# Mutating a minibinder against a DUF177 domain-containing protein

The target, a DUF177 domain-containing protein from a Prevotellaceae bacterium: MSNRDEFIVPLREAAQSDWVRDLSVDDAFFADSEQSEVLGGHLCVQVRVHRNAGDTYSIRFRGEGQVSVPCDRCLRPVQLPVAFDETVQVGYDDNDSADADLIVIPFSQVNFDVSWELMESLLLNLPTQRVHRRSECDADMLDRFSAEEDSADDEA

The starting minibinder, 64 residues long: PEEKQFEEDKREAQRKKMISLLQKRIKQYASEAKKSNSKRYKWYIKKNIKRLKRRLERILKKLQ

Here is the predicted structure of the unmutated complex.
Amino acid sequence: MSNRDEFIVPLREAAQSDWVRDLSVDDAFFADSEQSEVLGGHLCVQVRVHRNAGDTYSIRFRGEGQVSVPCDRCLRPVQLPVAFDETVQVGYDDNDSADADLIVIPFSQVNFDVSWELMESLLLNLPTQRVHRRSECDADMLDRFSAEEDSADDEA
Amino acid sequence: PEEKQFEEDKREAQRKKMISLLQKRIKQYASEAKKSNSKRYKWYIKKNIKRLKRRLERILKKLQ
């Protein structure tokens, strides 16, 4: 994943203030990922950081926008809405008894890359029905459905 | 009423896709740990692999 500064959350700086940032997720994000389900898109994501007791951090990100996926009916890309609201916990605790849901980073690391969590939340929240409206699908695909007895049996 | 069942079936399909992605990420972490000669870095990688495996187990339970 090509790292972009906008996906890097400065955890320690956030502890000093109410840290909020607006991020853009675009075609390059999807092209750089190793997933093959999403062809591209454009989303706005708001990231908010809150410091918890014991030097752990809650990172909440809310994303919404549009993605491009292959239409299940006509193979052409279709634009679909997507939204997510996810919170993760990050900390420096290297104690083995730490909460298994806590994302752990080294003591020397002051930043956290949220790229994976964004991709994960987006993929979990994709619409499962991925088709154009019927009138917007490729007319060639509709003709193909009608002509499934095509050239092999065309005697009329 | 039927919309809720249709929506739930779609969420189950999305969970299956997430299982595949989590398994791929665990494999990526394992590869990175093998390439590093830092004990501290390997420790953090293993801890995050454990977190991903636990999340994977939760998703698998929801498919039963």
């Amino acid at each position: 994943m090509s790292n972009r500064d906008e996906f890097i959350v400065p955890l320690r700086e956030a502890a000093q203030s109410d840290w909020v940032r607006d991020l853009s997720v675009d075609d390059a994000f999807f092209a750089d990922s190793e997933q093959s389900e999403v062809l591209g898109g454009h989303l706005c994501v708001q990231v908010r950081v809150h410091r918890n007791a014991g030097d752990t951090y809650s990172i909440r990100f809310r994303g919404e926008g549009q993605v491009s996926v292959p239409c299940d009916r006509c193979l052409r890309p279709v634009q679909l809405p997507v939204a997510f609201d996810e919170t993760v916990q990050v900390g420096y605790d290297d104690n083995d008894s730490a909460d298994a849901d806590l994302i752990v980073i080294p003591f020397s690391q002051v930043n956290f890359d949220v790229s994976w969590e964004l991709m994960e939340s987006l993929l979990l929240n994709l619409p499962t029905q991925r088709v154009h409206r019927r009138s917007e699908c490729d007319a060639d695909m509709l003709d193909r459905f009608s002509a499934e007895e095509d050239s092999a049996d065309d005697e009329a | 009423p039927e919309e809720k069942q249709f929506e739930e079936d779609k969420r189950e399909a999305q969970r299956k896709k997430m299982i595949s992605l989590l398994q791929k990420r665990i494999k990526q972490y394992a590869s990175e740990a093998k390439k590093s000669n830092s004990k501290r870095y390997k420790w953090y990688i293993k801890k995050n692999i454990k977190r991903l495996k636990r999340r994977l187990e939760r998703i698998l339970k929801k498919l039963q």

Binder helix 1 lies against target residues W116, E120, L123 and L124 and reaches loops bearing E34, E37 and T128. Helix 2 follows the target from A100 to P106, including a short strand, and forms salt bridges with its D101 and E120.

Every structure and binding effect here is computed, not measured. Each design is compared with the reference, the best design so far, which is initially the starting sequence. Mutated positions always belong to the binder.

## R to V at position 40, Y to D at position 44

On helix 2, R40 grazes the target's F107, while Y44 rests on its V104, I105 and P106. Together, these mutations are expected to hurt. No reliable bound structure emerges. Placing a charge against a nonpolar patch is a plausible cause, though the two effects cannot be separated.

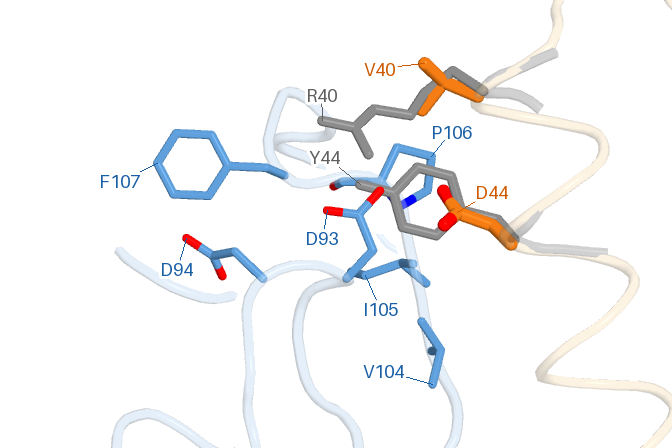
R to V at position 40 and Y to D at position 44 near target V104 to F107, with old side chains gray, new ones orange and target residues blue. These views use one predicted model apiece and draw its polar contacts as dashes; only those that persist from model to model count as bonds in the text.

## R to S at position 51

R51, on helix 2, lies along target residues A100 to I103. Serine is expected to hurt, and the binder's placement becomes uncertain. It is probably too short to cover this stretch.

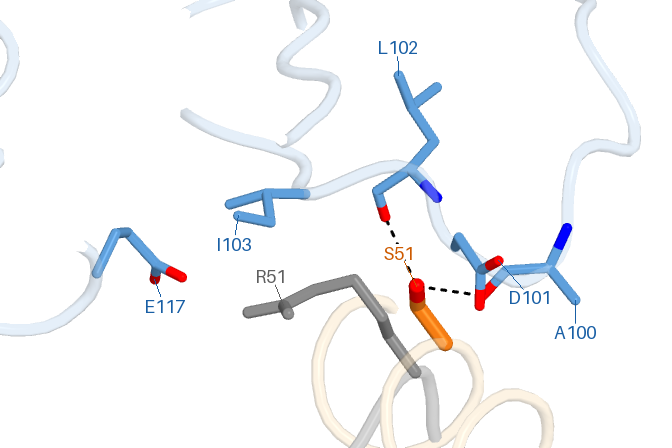
R to S at position 51, beside target A100 to I103.

## Q to G at position 28, R to K at position 55

Q28 on helix 1 hydrogen-bonds to target E34, and R55 on helix 2 pairs with target E120. The predicted outcome is about the same, so the reference stays. K55 preserves the salt bridge, while G28 makes no lasting contact. The effects may be small or may cancel.

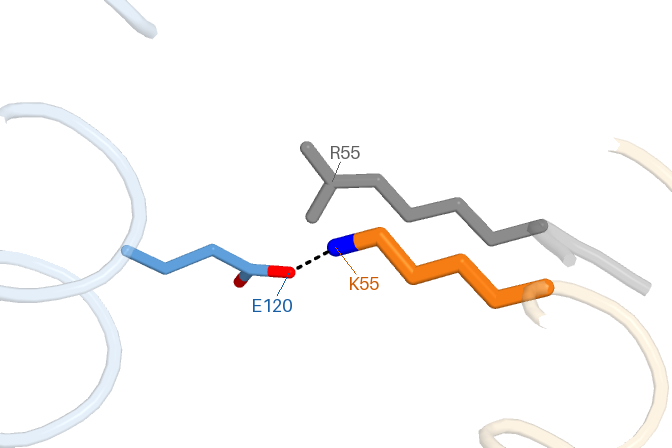
R to K at position 55, beside target E120.

## K to Y at position 17, R to H at position 25

On helix 1, K17 forms a salt bridge with target E37 but sits near the target's similarly charged R130. R25 leans on target W116. The pair is expected to help, and this design becomes the reference.

Y17 contacts the target's E37, L123, L126 and R130, and H25 stays against W116. Binder L21 now reaches target M119, and binder Q28 hydrogen-bonds to W116. Broader packing or reduced charge repulsion could be responsible, but neither mutation can be credited alone.

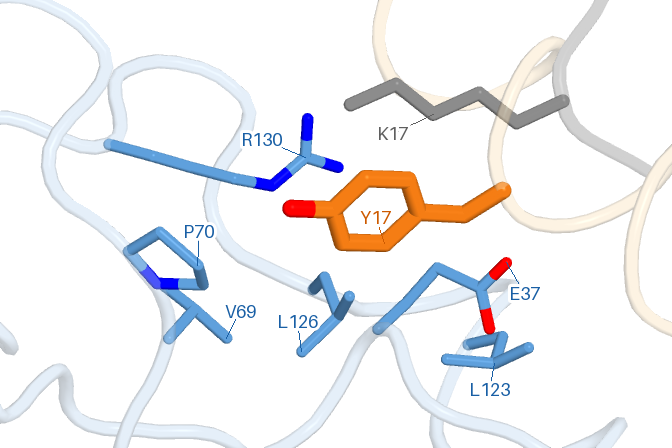
K to Y at position 17, among target E37, L123, L126 and R130.

## L to I at position 21, R to L at position 58

L21 on helix 1 nestles among target W116, M119, E120 and L123, while R58 on helix 2 pairs with target D101. These changes are expected to hurt. I21 touches only the target's Q35 and L123, and L58 has no stable partner. Poorer packing by the beta-branched isoleucine, the missing salt bridge, or both may explain this.

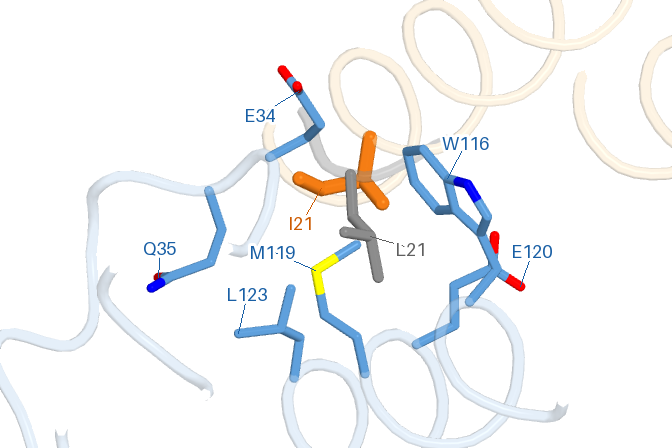
L to I at position 21, near target Q35, W116, M119 and L123.

## A to D at position 13

A13, on helix 1, just brushes target T128 and R130. Aspartate here is expected to hurt, leaving no dependable model of the complex. Despite the nearby arginine, a carboxylate may be costly to strip of water, and aspartate also favors helices less than alanine does.

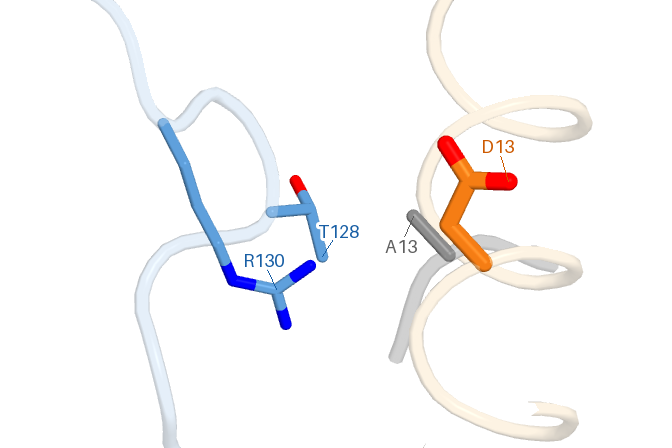
A to D at position 13, overlaid on the reference pose near target T128 and R130.

## H to Y at position 25

H25 sits against target W116. Tyrosine is expected to hurt badly, and the binder finds no convincing placement. The larger rigid ring may not fit where histidine or a flexible arginine can.

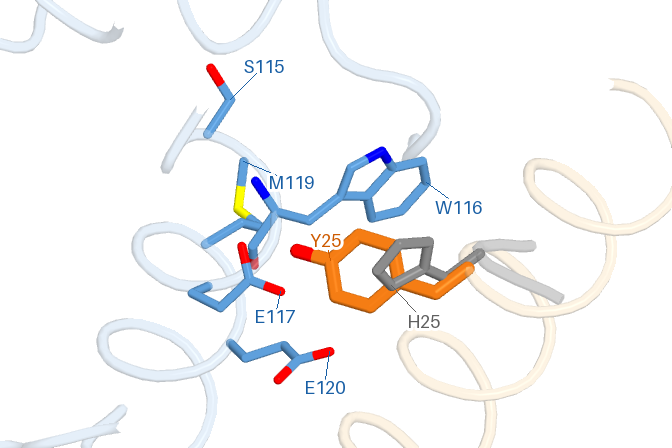
H to Y at position 25, overlaid on the reference pose near target W116 and E120.

## K to R at position 10

K10, early in helix 1, touches target T128. Arginine is expected to make little difference and is not kept. It gains a salt bridge to target D72 but approaches the target's positive R130, while binder Y17 loses contact with target L123, L126 and R130. Gains and losses seem to balance.

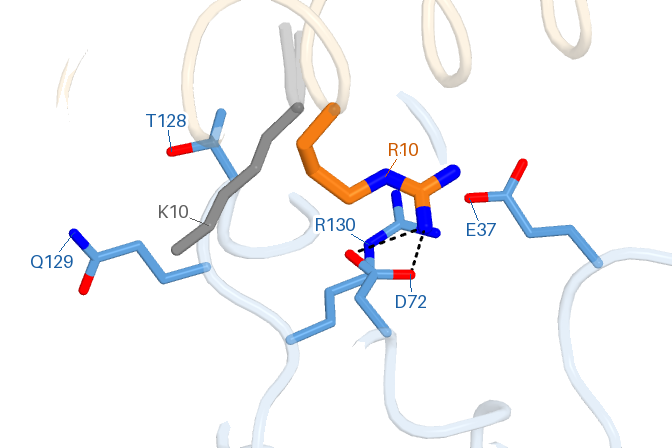
K to R at position 10 near target D72, T128 and R130, with the old binder overlaid on the new pose.

## H to Q at position 25, R to A at position 51

H25 contacts target W116, and R51 covers target D101 and I103. Replacing both is expected to hurt severely. The complex cannot be modelled with confidence, perhaps because both helices lose packing at once.

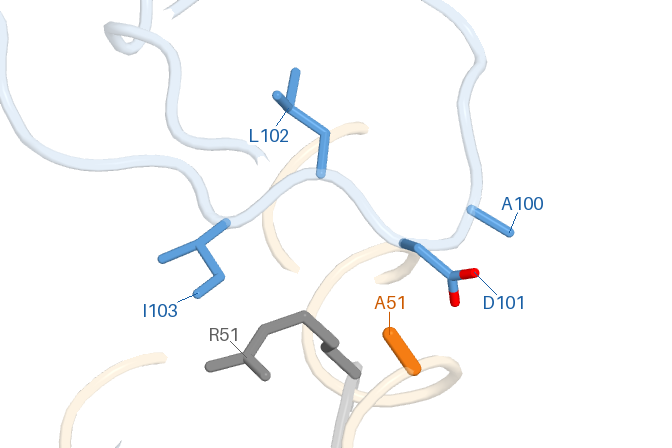
R to A at position 51, beside target A100 to I103.

## Q to E at position 14

Q14, on helix 1, hydrogen-bonds to the backbone of target L123 and L124. The swap is expected to hurt, and no clear binding arrangement remains. Glutamate has a similar shape but cannot donate hydrogen bonds to backbone carbonyls, which likely matters here.

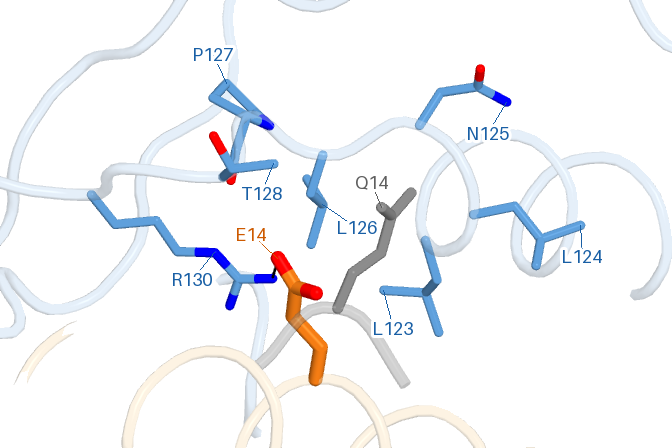
Q to E at position 14, near target L123, L124 and L126.

## L to F at position 21

L21 contacts target W116, M119, E120 and L123. Phenylalanine is expected to help and is carried forward. It retains those partners and adds target E34 and Q35. Binder K24 also settles against E34, although Q28 loses its hydrogen bond to target W116. The ring probably fills this largely nonpolar site more completely.

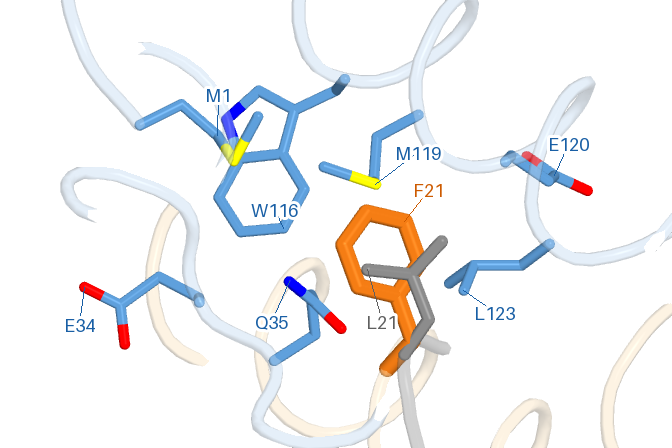
L to F at position 21, among target E34, Q35, W116, M119 and L123.

## Q to L at position 14, Y to F at position 44

In the new reference, Q14 hydrogen-bonds to the target backbone at L126, and Y44 does so at Y92. This combination is expected to hurt. F44 still covers target V104 to P106, but L14 only skims the surface. Both hydrogen bonds disappear, and either loss could contribute.

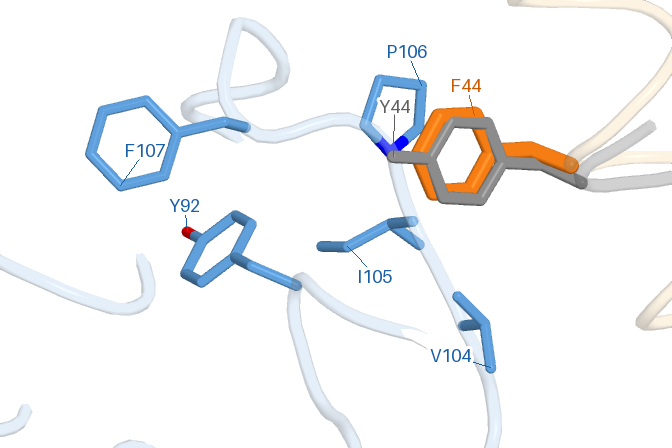
Y to F at position 44, near target Y92 and V104 to P106.

## Y to L at position 29, N to W at position 48

Y29 on helix 1 lightly touches target I103, and N48 on helix 2 hydrogen-bonds to the backbone of target V104. The two mutations are expected to hurt greatly, with no trustworthy structure resulting. Bulky tryptophan may break that bond and crowd the strand, though position 29 could share the blame.

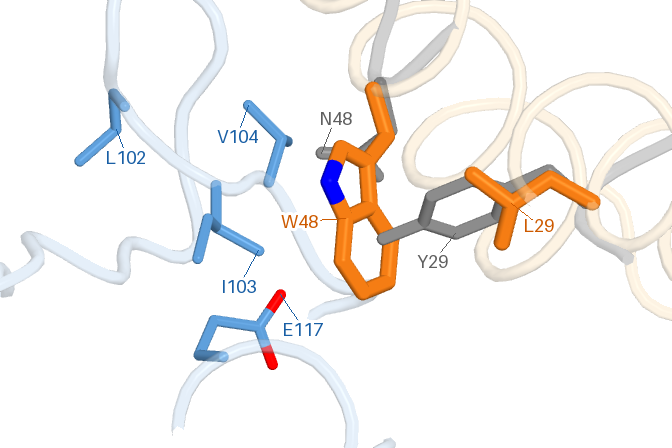
Y to L at position 29 and N to W at position 48, overlaid on the reference pose near target I103 and V104.

## K to E at position 10

K10 now makes only glancing contact with target D72 and T128. Reversing its charge is expected to hurt. E10 still grazes T128, and binder Q14 gains hydrogen bonds to target L123 and R130. The contacts do not readily explain the result, though repulsion from D72 is possible.

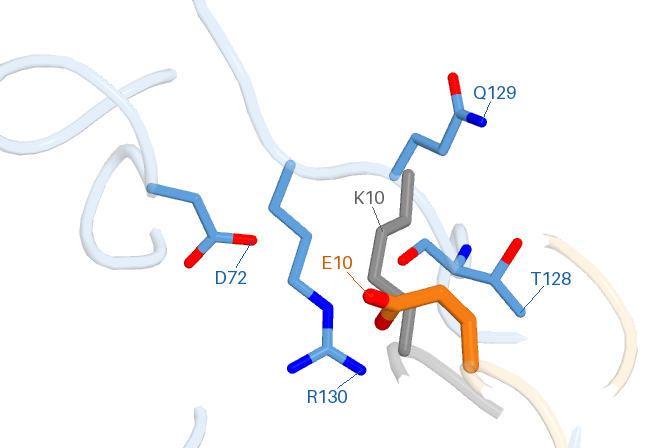
K to E at position 10, near target D72 and T128.

## Y to K at position 17

In this reference, Y17 rests only on target E37. Restoring lysine is expected to help, giving a new reference. K17 touches the same residue, so the contacts offer no clear reason. With tyrosine's wider packing already gone, a positive charge may suit the acidic neighbor better.

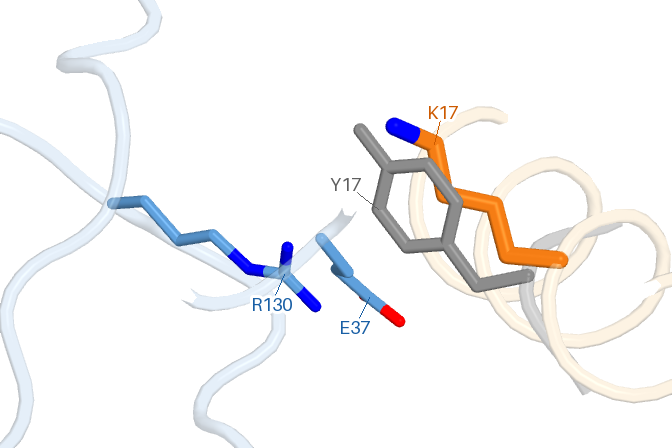
Y to K at position 17, beside target E37 and R130.

## R to K at position 55

R55 forms a salt bridge with target E120. On its own, lysine is expected to help, and it is kept. The bridge persists and binder W43 gains contact with target D93, though the link is unclear. Glycine at position 28 may have masked a benefit earlier, but the surrounding sequence also differed.

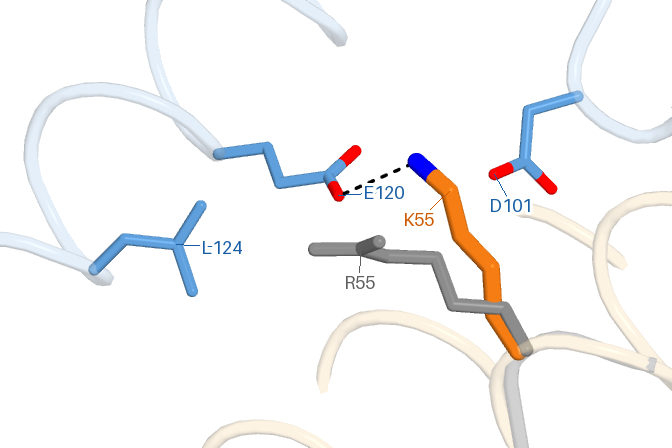
R to K at position 55, near target D101, E120 and L124.

## Q to L at position 14

Q14 still hydrogen-bonds to the backbone of target L126. Leucine alone is expected to hurt considerably. It lies against target L126 and T128, but that packing apparently cannot replace the hydrogen bond.

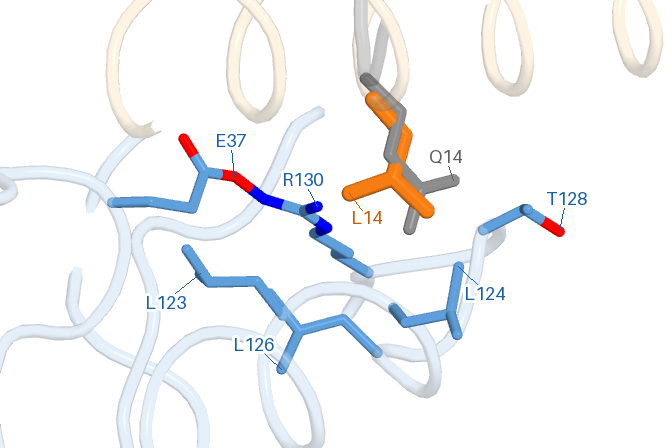
Q to L at position 14, near target L126 and T128.

## The final design

The best design overall: PEEKQFEEDKREAQRKKMISFLQKHIKQYASEAKKSNSKRYKWYIKKNIKRLKRKLERILKKLQ

It carries L to F at position 21, R to H at position 25 and R to K at position 55, with position 17 back to lysine. Its interface is modelled confidently, and it is predicted to bind far better than the starting design.

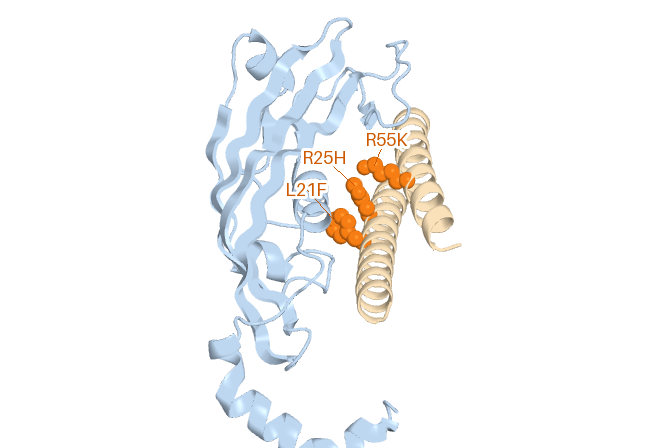
The final complex, with the target pale blue, the binder pale orange and side chains that differ from the start as orange spheres.

## What this target wants from a binder

On helix 1, the predictions favor phenylalanine at position 21 against target W116, M119 and L123, a compact histidine at 25 beside W116, and glutamine at 14 to hydrogen-bond to the target backbone. Position 10 accepts lysine or arginine. Position 17 appears to depend on context, with lysine preferred over tyrosine once F21 is present.

On helix 2, they favor retaining Y44, N48 and R51 along the target strand, with K55 and R58 pairing with target E120 and D101. The evidence for positions 44, 48 and 58 is weaker because it comes only from paired mutations.

The predictions argue against acidic residues at positions 10, 13 and 14, leucine at 14, tyrosine at 25 and short side chains at 51.